Client: My binder covers a surface of helices, strands and loops on a sugar tyrosine-protein kinase from Citrobacter amalonaticus.

The target is: MVYRLYAEVRNEAQEKVAYFQSLYNKNDFSNMYANGTNDFQKITSKEDFFMLMRKKKEILGDFIKSDLISSNVINANVVVLTYRSTYTHYSLVEEFTLMRKDDSDKLRLGTYFIDDGGKRGKVIKL

The starting minibinder, 78 residues long, is: MKPKKYSIYLDEETGALRIAPDGAKEEEIKSSPSPLIAEIELDPENDLFSEEFLKKYIKAAFRSTLVALDRIEKEKKQ

In silico complex, binder last:
């Protein structure tokens, strides 16, 4: 079933992801983490998040560009965005879930993961 | 609006994590099977994710990302 798309919140979510990628390139992991939801921060410690981002930077390099593969607006408060992203050393699929409590709140990072093609080592090398 | 099912799959070998709307299964989101780790129902207007599911999902996503990064690093070794 296709959820109704909320053009405004979908655009806002995409802008938030672009902001995260700019912070990533600056190694400003502290501000990336500060823009996580409360639940994200409860489950993921700051130290673990920094370790993940440092490892990501070492392996993938800097963010270059991305193409939106899909967007799922579950409701006005949850947006799941899937990108094909190109980094200096590798291209892969990333998923960002952006969440807020209500429309007066800002979207924050609810979850993040990397899908390396989902095909057990299907890897695009630079 | 009526709640909509989502199925979540984690491939522990690759670390891939996938969400399939409408309870849609393997055929629509992947070329290889992954174990189902959760089914949830969301009210698209109000339900963002249950507390229990969100806890599991955040942990799984972190682990999945680490596994994916480790696989990529291994592929790049000389």
């Amino acid at each position: 079933m296709v959820y109704r798309l909320y053009a405004e919140v979908r655009n806002e979510a995409q802008e938030k992801v672009a902001y995260f990628q700019s912070l990533y390139n600056k190694n400003d992991f502290s501000n990336m983490y500060a823009n996580g939801t409360n639940d994200f921060q409860k489950i993921t410690s700051k130290e673990d998040f920094f370790m993940l981002m440092r490892k990501k930077k070492e392996i993938l390099g800097d963010f270059i560009k991305s193409d939106l593969i899909s967007s799922n607006v579950i409701n006005a408060n949850v947006v799941v965005l899937t990108y094909r992203s190109t980094y200096t050393h590798y291209s892969l699929v990333e998923e960002f879930t952006l969440m807020r409590k209500d429309d007066s709140d800002k979207l924050r990072l609810g979850t993040y993961f990397i899908d390396d093609g989902g095909k057990r080592g299907k890897v695009i090398k630079l | 609006m009526k709640p909509k099912k989502y199925s979540i799959y984690l491939d522990e070998e690759t670390g891939a994590l996938r969400i399939a709307p409408d309870g849609a299964k393997e055929e629509e989101i992947k070329s290889s099977p992954s174990p189902l780790i959760a089914e949830i129902e969301l009210d698209p207007e109000n339900d963002l994710f249950s507390e229990e599911f969100l806890k599991k999902y955040i942990k799984a996503a972190f682990r999945s990302t680490l596994v994916a990064l480790d696989r990529i690093e291994k592929e790049k070794k000389q």

How do they fit together?

Consultant: The binder's second helix supplies most contacts, lying against the target's helical Ile43, Leu52 and Ile59 and its strand residues Tyr112 and Ile114. All structures and outcomes here are computed, not measured, with each edit judged by how a modelled interface compares with that of the parent sequence, the best design so far.

Client: What comes of editing the binder with tyrosine in place of Lys4 and methionine in place of Leu69?

Consultant: Predicted binding is unchanged. Loop position 4 makes no lasting contact either way. In the second helix, methionine keeps leucine's contacts with target Lys55, Lys56, Leu60 and Ile114, adding Ile59 without evident benefit.

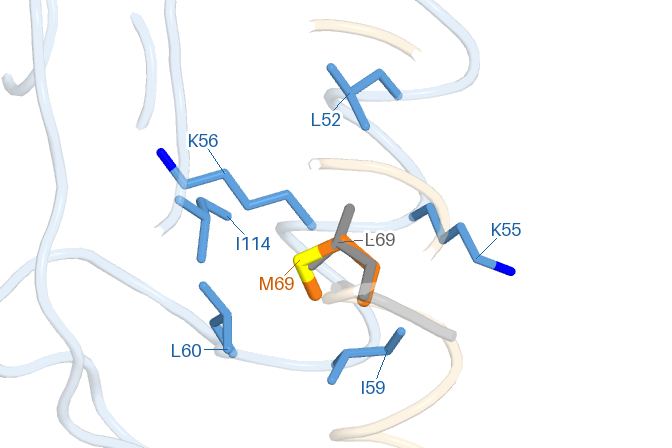
Methionine in place of Leu69 near target Lys55, Ile59 and Ile114, with the old side chain gray, the new orange and target residues blue. These views use one predicted model apiece and draw its polar contacts as dashes; the text goes by what most predictions agree on, which may be fewer bonds.

Client: And glutamine in place of Thr65, in that helix?

Consultant: The model shows no real difference. Glutamine reaches target Phe113, but its hydrogen bond to the target backbone merely moves from Ile114 to Tyr112, perhaps an even trade.

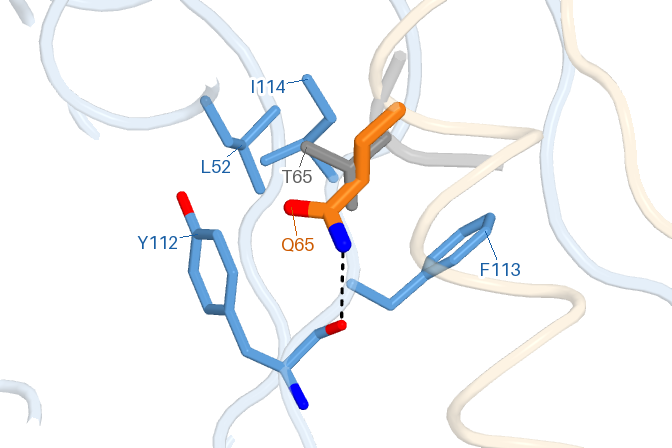
Glutamine in place of Thr65, with target Leu52, Tyr112, Phe113 and Ile114.

Client: Glycine in place of Ile37, in the first helix?

Consultant: Predicted binding holds level. Isoleucine has no stable partner, whereas glycine's backbone hydrogen-bonds to target Glu95. The binder shifts, however, and its Thr65 loses a hydrogen bond.

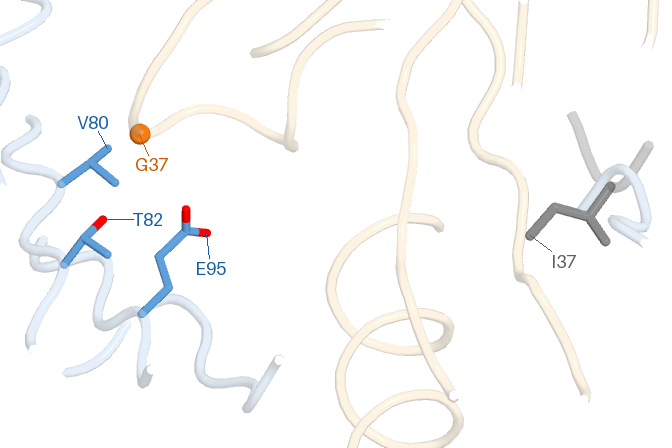
Glycine in place of Ile37 near target Glu95, with the old binder overlaid on the new pose.

Client: What about arginine in place of Thr14, in a loop?

Consultant: There is no predicted gain or loss. Threonine only grazes target Arg120; arginine lies against Gly118 and Lys119 and hydrogen-bonds to the latter's backbone. The added contacts don't explain the flat result.

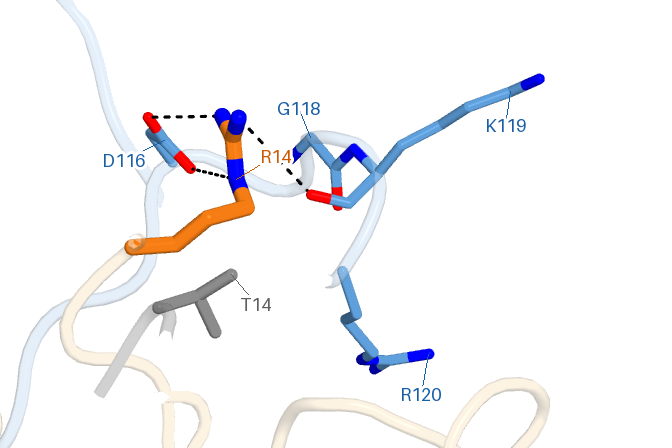
Arginine in place of Thr14, beside target Gly118, Lys119 and Arg120.

Client: Glutamine in place of Ala68, in the second helix?

Consultant: That is a predicted gain, giving a new parent sequence. Alanine simply rests on target Ile114. As the binder shifts, glutamine keeps that contact and hydrogen-bonds to the backbone of Ile114 and Asp116, probably because its longer side chain brings an amide within reach.

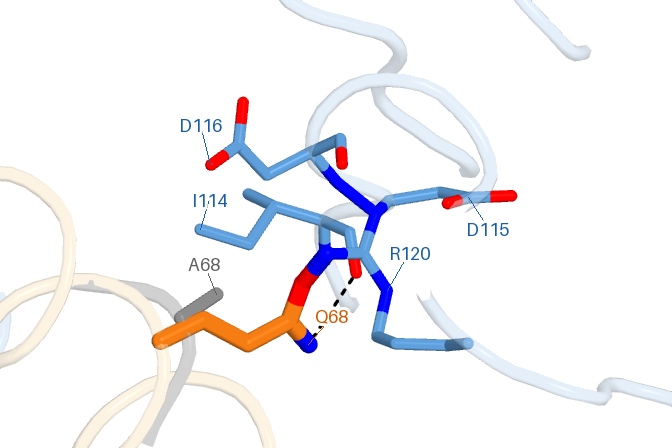
Glutamine in place of Ala68, with target Ile114, Asp115 and Asp116.

Client: How does glycine in place of Ile37 fare on this parent sequence?

Consultant: Predicted binding stays where it is. Glycine and the neighboring Leu36 both gain backbone hydrogen bonds to target Glu95, which may just repay the cost of burying polar groups.

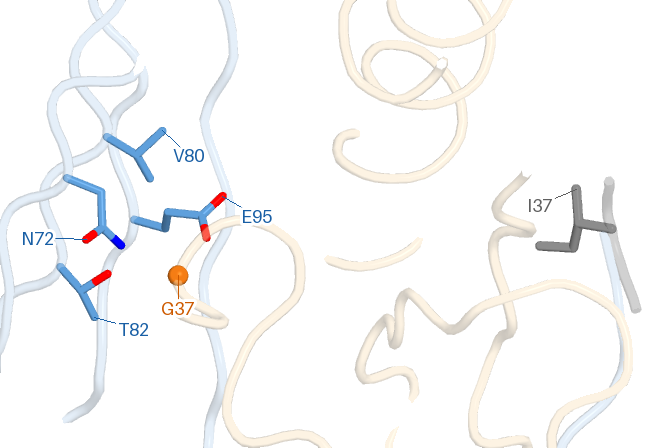
Glycine in place of Ile37 near target Thr82 and Glu95, with the old binder overlaid on the new pose.

Client: Arginine in place of Glu51, in the second helix?

Consultant: By the model, it is about as likely to bind. A like-charge pairing with target Asp39 becomes a salt bridge, though such bridges often contribute little when exposed to water.

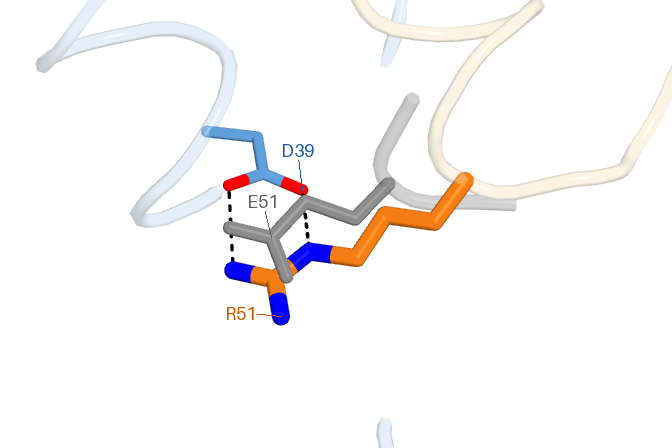
Arginine in place of Glu51, beside target Asp39.

Client: Serine in place of Tyr57, with valine in place of Leu69?

Consultant: This step is predicted to impair binding. Serine loses tyrosine's hydrogen bond to target Glu95 and scarcely reaches Thr111. Valine touches target Lys55 and Ile59 but gives up Lys56, Leu60 and Ile114. Both edits shrink second-helix side chains, and either could be responsible.

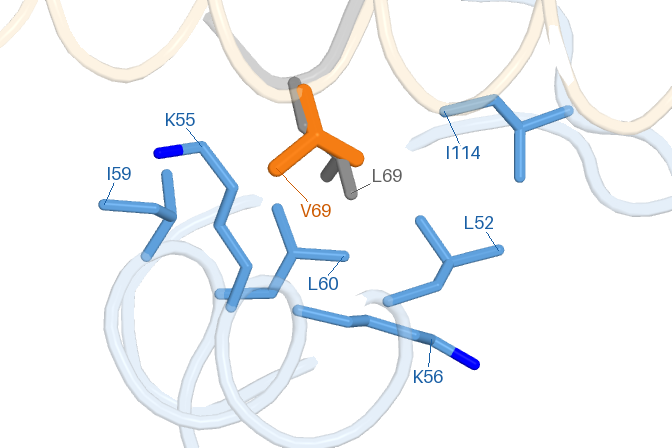
Valine in place of Leu69, with target Lys55, Lys56, Ile59, Leu60 and Ile114.

Client: Methionine in place of Glu73, further along that helix?

Consultant: Predicted binding is much the same. Both residues lean on target Ile59, and removing the negative charge near target Glu58 seems to matter little.

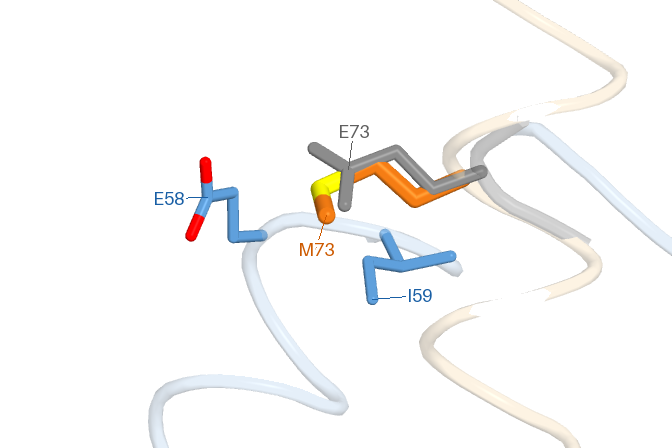
Methionine in place of Glu73, beside target Glu58 and Ile59.

Client: Arginine in place of Phe49, in the loop between the helices?

Consultant: The prediction hardly moves. Phenylalanine covers target Ile74, Val78 and Val80, while arginine finds no lasting partner, so that hydrophobic contact appears dispensable here.

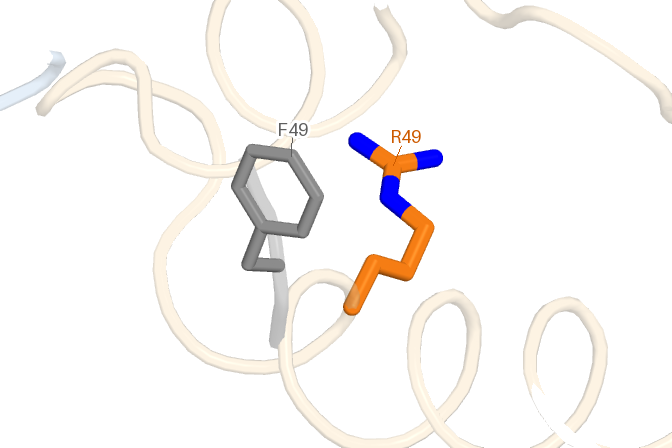
Arginine in place of Phe49, with the old binder overlaid on the new pose and no target residue near enough to draw.

Client: What does glutamine in place of Thr65 do with Gln68 present?

Consultant: Predicted binding is improved, and this becomes the parent sequence. Here threonine touches only target Leu52 and Ile114. Glutamine adds Tyr112 and Phe113 and hydrogen-bonds to the backbone of both Tyr112 and Ile114, as the pose shifts. The same edit is neutral with Ala68, so its value seems to depend on its neighbor.

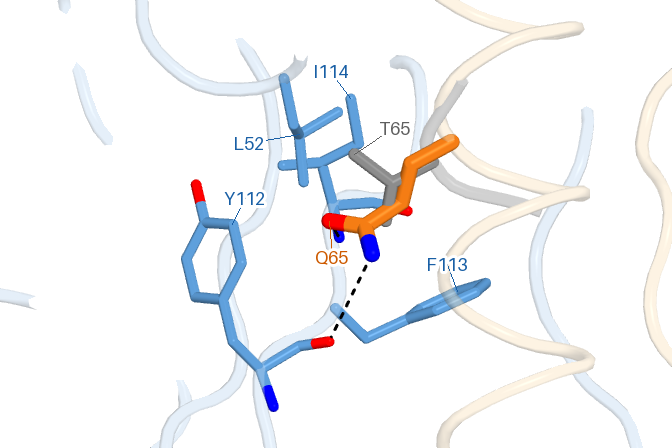
Glutamine in place of Thr65, against target Leu52, Tyr112, Phe113 and Ile114.

Client: Take glutamine in place of Leu17, alanine in place of Glu51, lysine in place of Leu54 and phenylalanine in place of Lys76.

Consultant: Together they give a predicted loss. In the second strand, position 17 loses its backbone pairing with target Val123. Alanine touches nothing, while Lys54 forms a salt bridge with target Asp39. Phe76 trades a hydrogen bond to target Ile59's backbone for packing against Ile59, His89 and Tyr90. No single edit can be blamed.

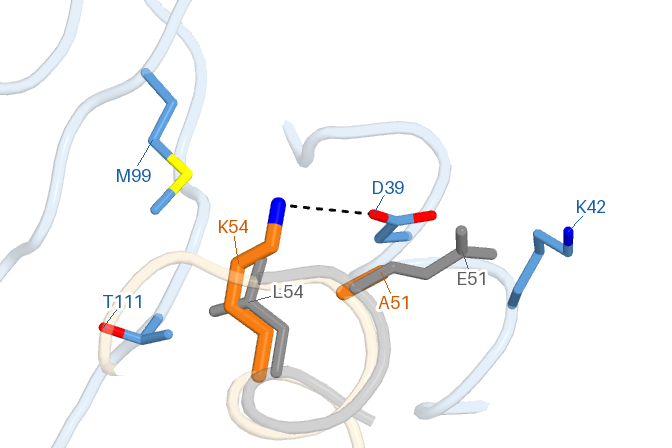
Lysine in place of Leu54 and alanine in place of Glu51, near target Asp39, Lys42 and Met99.

Client: Tryptophan in place of Leu17, with histidine in place of Leu42?

Consultant: The pair is less likely to bind, by the model. Tryptophan still meets target Phe113, and histidine, in the first helix, rests on Leu126. But the binder shifts, losing its backbone pairing with target Val123 and Gln65's hydrogen bond to target Ile114. Tryptophan's bulk is one possible cause.

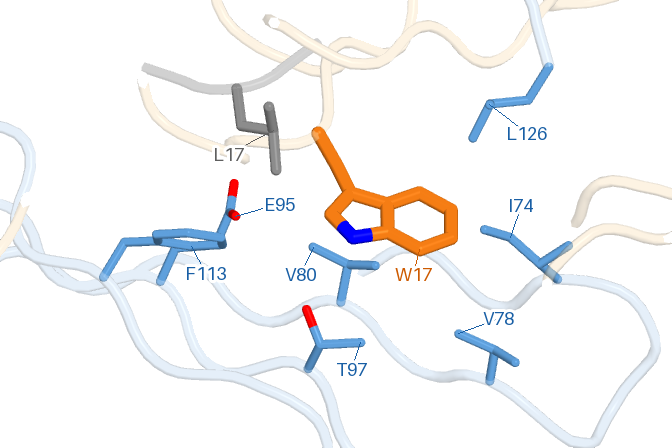
Tryptophan in place of Leu17 near target Phe113, with the old binder overlaid on the new pose.

Client: Serine in place of Ala20, with valine in place of Ile72?

Consultant: Predicted binding is reduced. Serine, in the second strand, loses alanine's contact with target Lys125. Valine, in the second helix, keeps target Ile59 and Tyr90 but falls short of Leu60 and Asp116. Looser packing at either site could account for it.

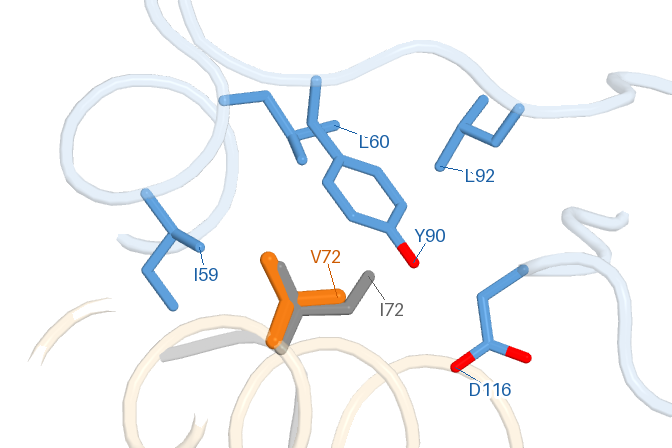
Valine in place of Ile72, with target Ile59, Leu60, Tyr90 and Asp116.

Client: Consider glycine in place of Ile37, arginine in place of Glu51, tyrosine in place of Arg71 and lysine in place of Glu75.

Consultant: This step is predicted to improve binding, and all four edits enter the parent sequence. Glycine's backbone bonds to target Glu95, and Arg51 pairs with Asp39. Tyr71 removes a positive charge near target Arg120. Lys75 turns repulsion from target Asp116 into a salt bridge and hydrogen-bonds to Tyr90. Better charge matching may help, but the first two edits are neutral alone on earlier parent sequences, so the credit remains unassigned.

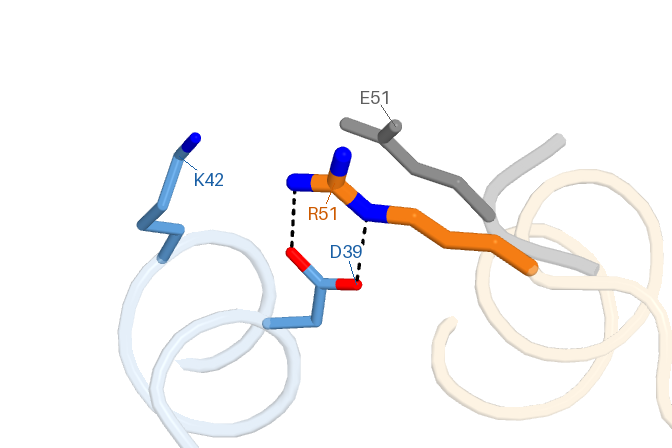
Arginine in place of Glu51, with target Asp39 and Lys42.

Client: Phenylalanine in place of Leu17, arginine in place of Glu41, serine in place of Gln65 and arginine in place of Glu73?

Consultant: The result is a predicted loss. Phenylalanine keeps the contact with target Phe113, and the arginines form salt bridges with Glu95 and Glu58 respectively. Yet serine no longer reaches target Tyr112 or Phe113, and binder Leu36 and Gly37 lose their bonds to Glu95. The new bridges apparently cannot compensate.

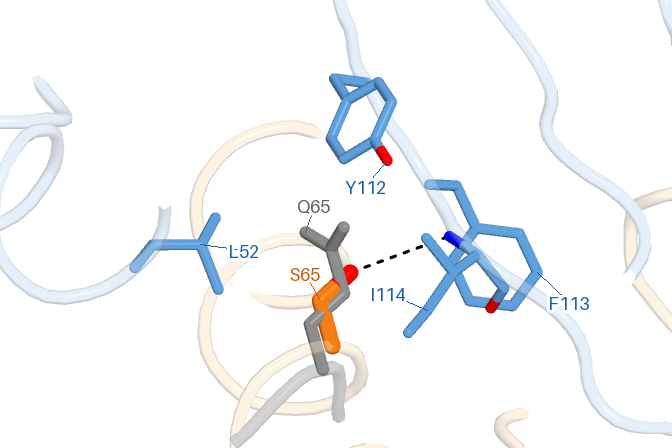
Serine in place of Gln65, with target Leu52, Tyr112, Phe113 and Ile114.

Client: Lysine in place of Tyr9, with methionine in place of Leu54?

Consultant: That is predicted to impair binding. Tyrosine, in the first strand, lies across target Val123, Ile124 and Lys125; lysine holds none of them, and binder Ile8 loses its backbone pairing with target Leu126. Methionine swaps target Met99 for Thr111. The loosened strand is a plausible cause, though not isolated.

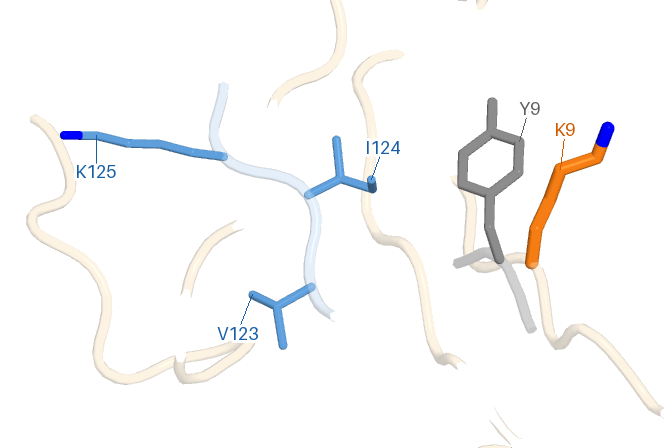
Lysine in place of Tyr9, near target Val123, Ile124 and Lys125.

Client: Phenylalanine in place of Gln68, with tryptophan in place of Leu69?

Consultant: This design is more likely to bind, by the model, and both edits are kept. Phenylalanine gives up glutamine's hydrogen bonds but packs against target Leu92, Ile114, Asp115 and Asp116. Tryptophan meets the same target residues as leucine, including Ile59 and Leu60. The larger rings may bury more surface, though their shares cannot be separated.

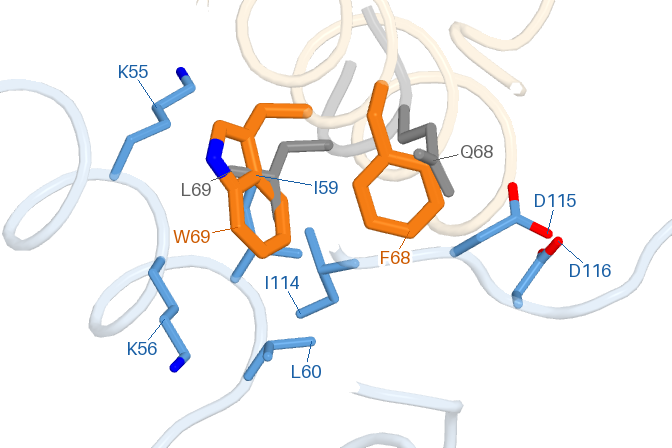
Tryptophan in place of Leu69 and phenylalanine in place of Gln68, with target Lys55, Ile59, Leu60, Ile114 and Asp116.

Client: Which design is best overall?

Consultant: That one, with a large predicted gain over the start and a confidently modelled interface.

Its sequence is: MKPKKYSIYLDEETGALRIAPDGAKEEEIKSSPSPLGAEIELDPENDLFSREFLKKYIKAAFRSQLVFWDYIEKKKKQ

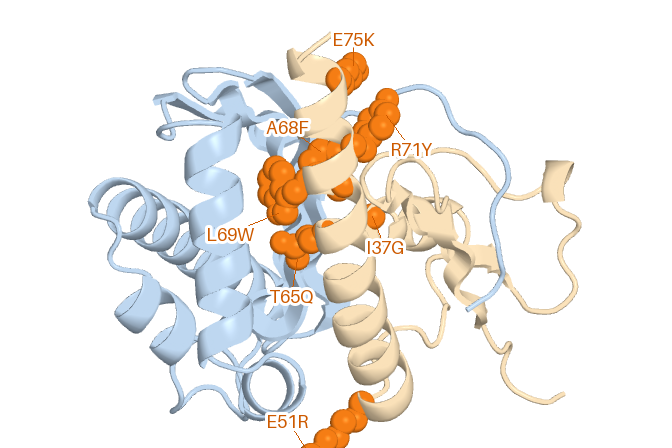
The final complex, with the target pale blue, the binder pale orange and side chains that differ from the start as orange spheres.

Client: So what does this target want from a binder?

Consultant: The predictions favor a helix that fills the surface around target Leu52, Ile59, Leu60 and Ile114. Binder positions 65 and 68 give the clearest evidence. Glutamine suits 65 once 68 is enlarged, and at 68 it beats alanine, while phenylalanine there with tryptophan at 69 does better still. The favored design also keeps binder Tyr9 on the target's C-terminal tail, Tyr57 by Glu95, and Ile58, Phe62 and Ile72 against its helical face. Positive residues at binder 51 and 75 complement target Asp39 and Asp116, although the bridge at 51 alone brings no predicted gain.

The predictions argue against shrinking binder positions 57, 65, 69 or 72, or replacing Tyr9, Leu17 or Leu54, with the caution that each of those losses involves several edits at once.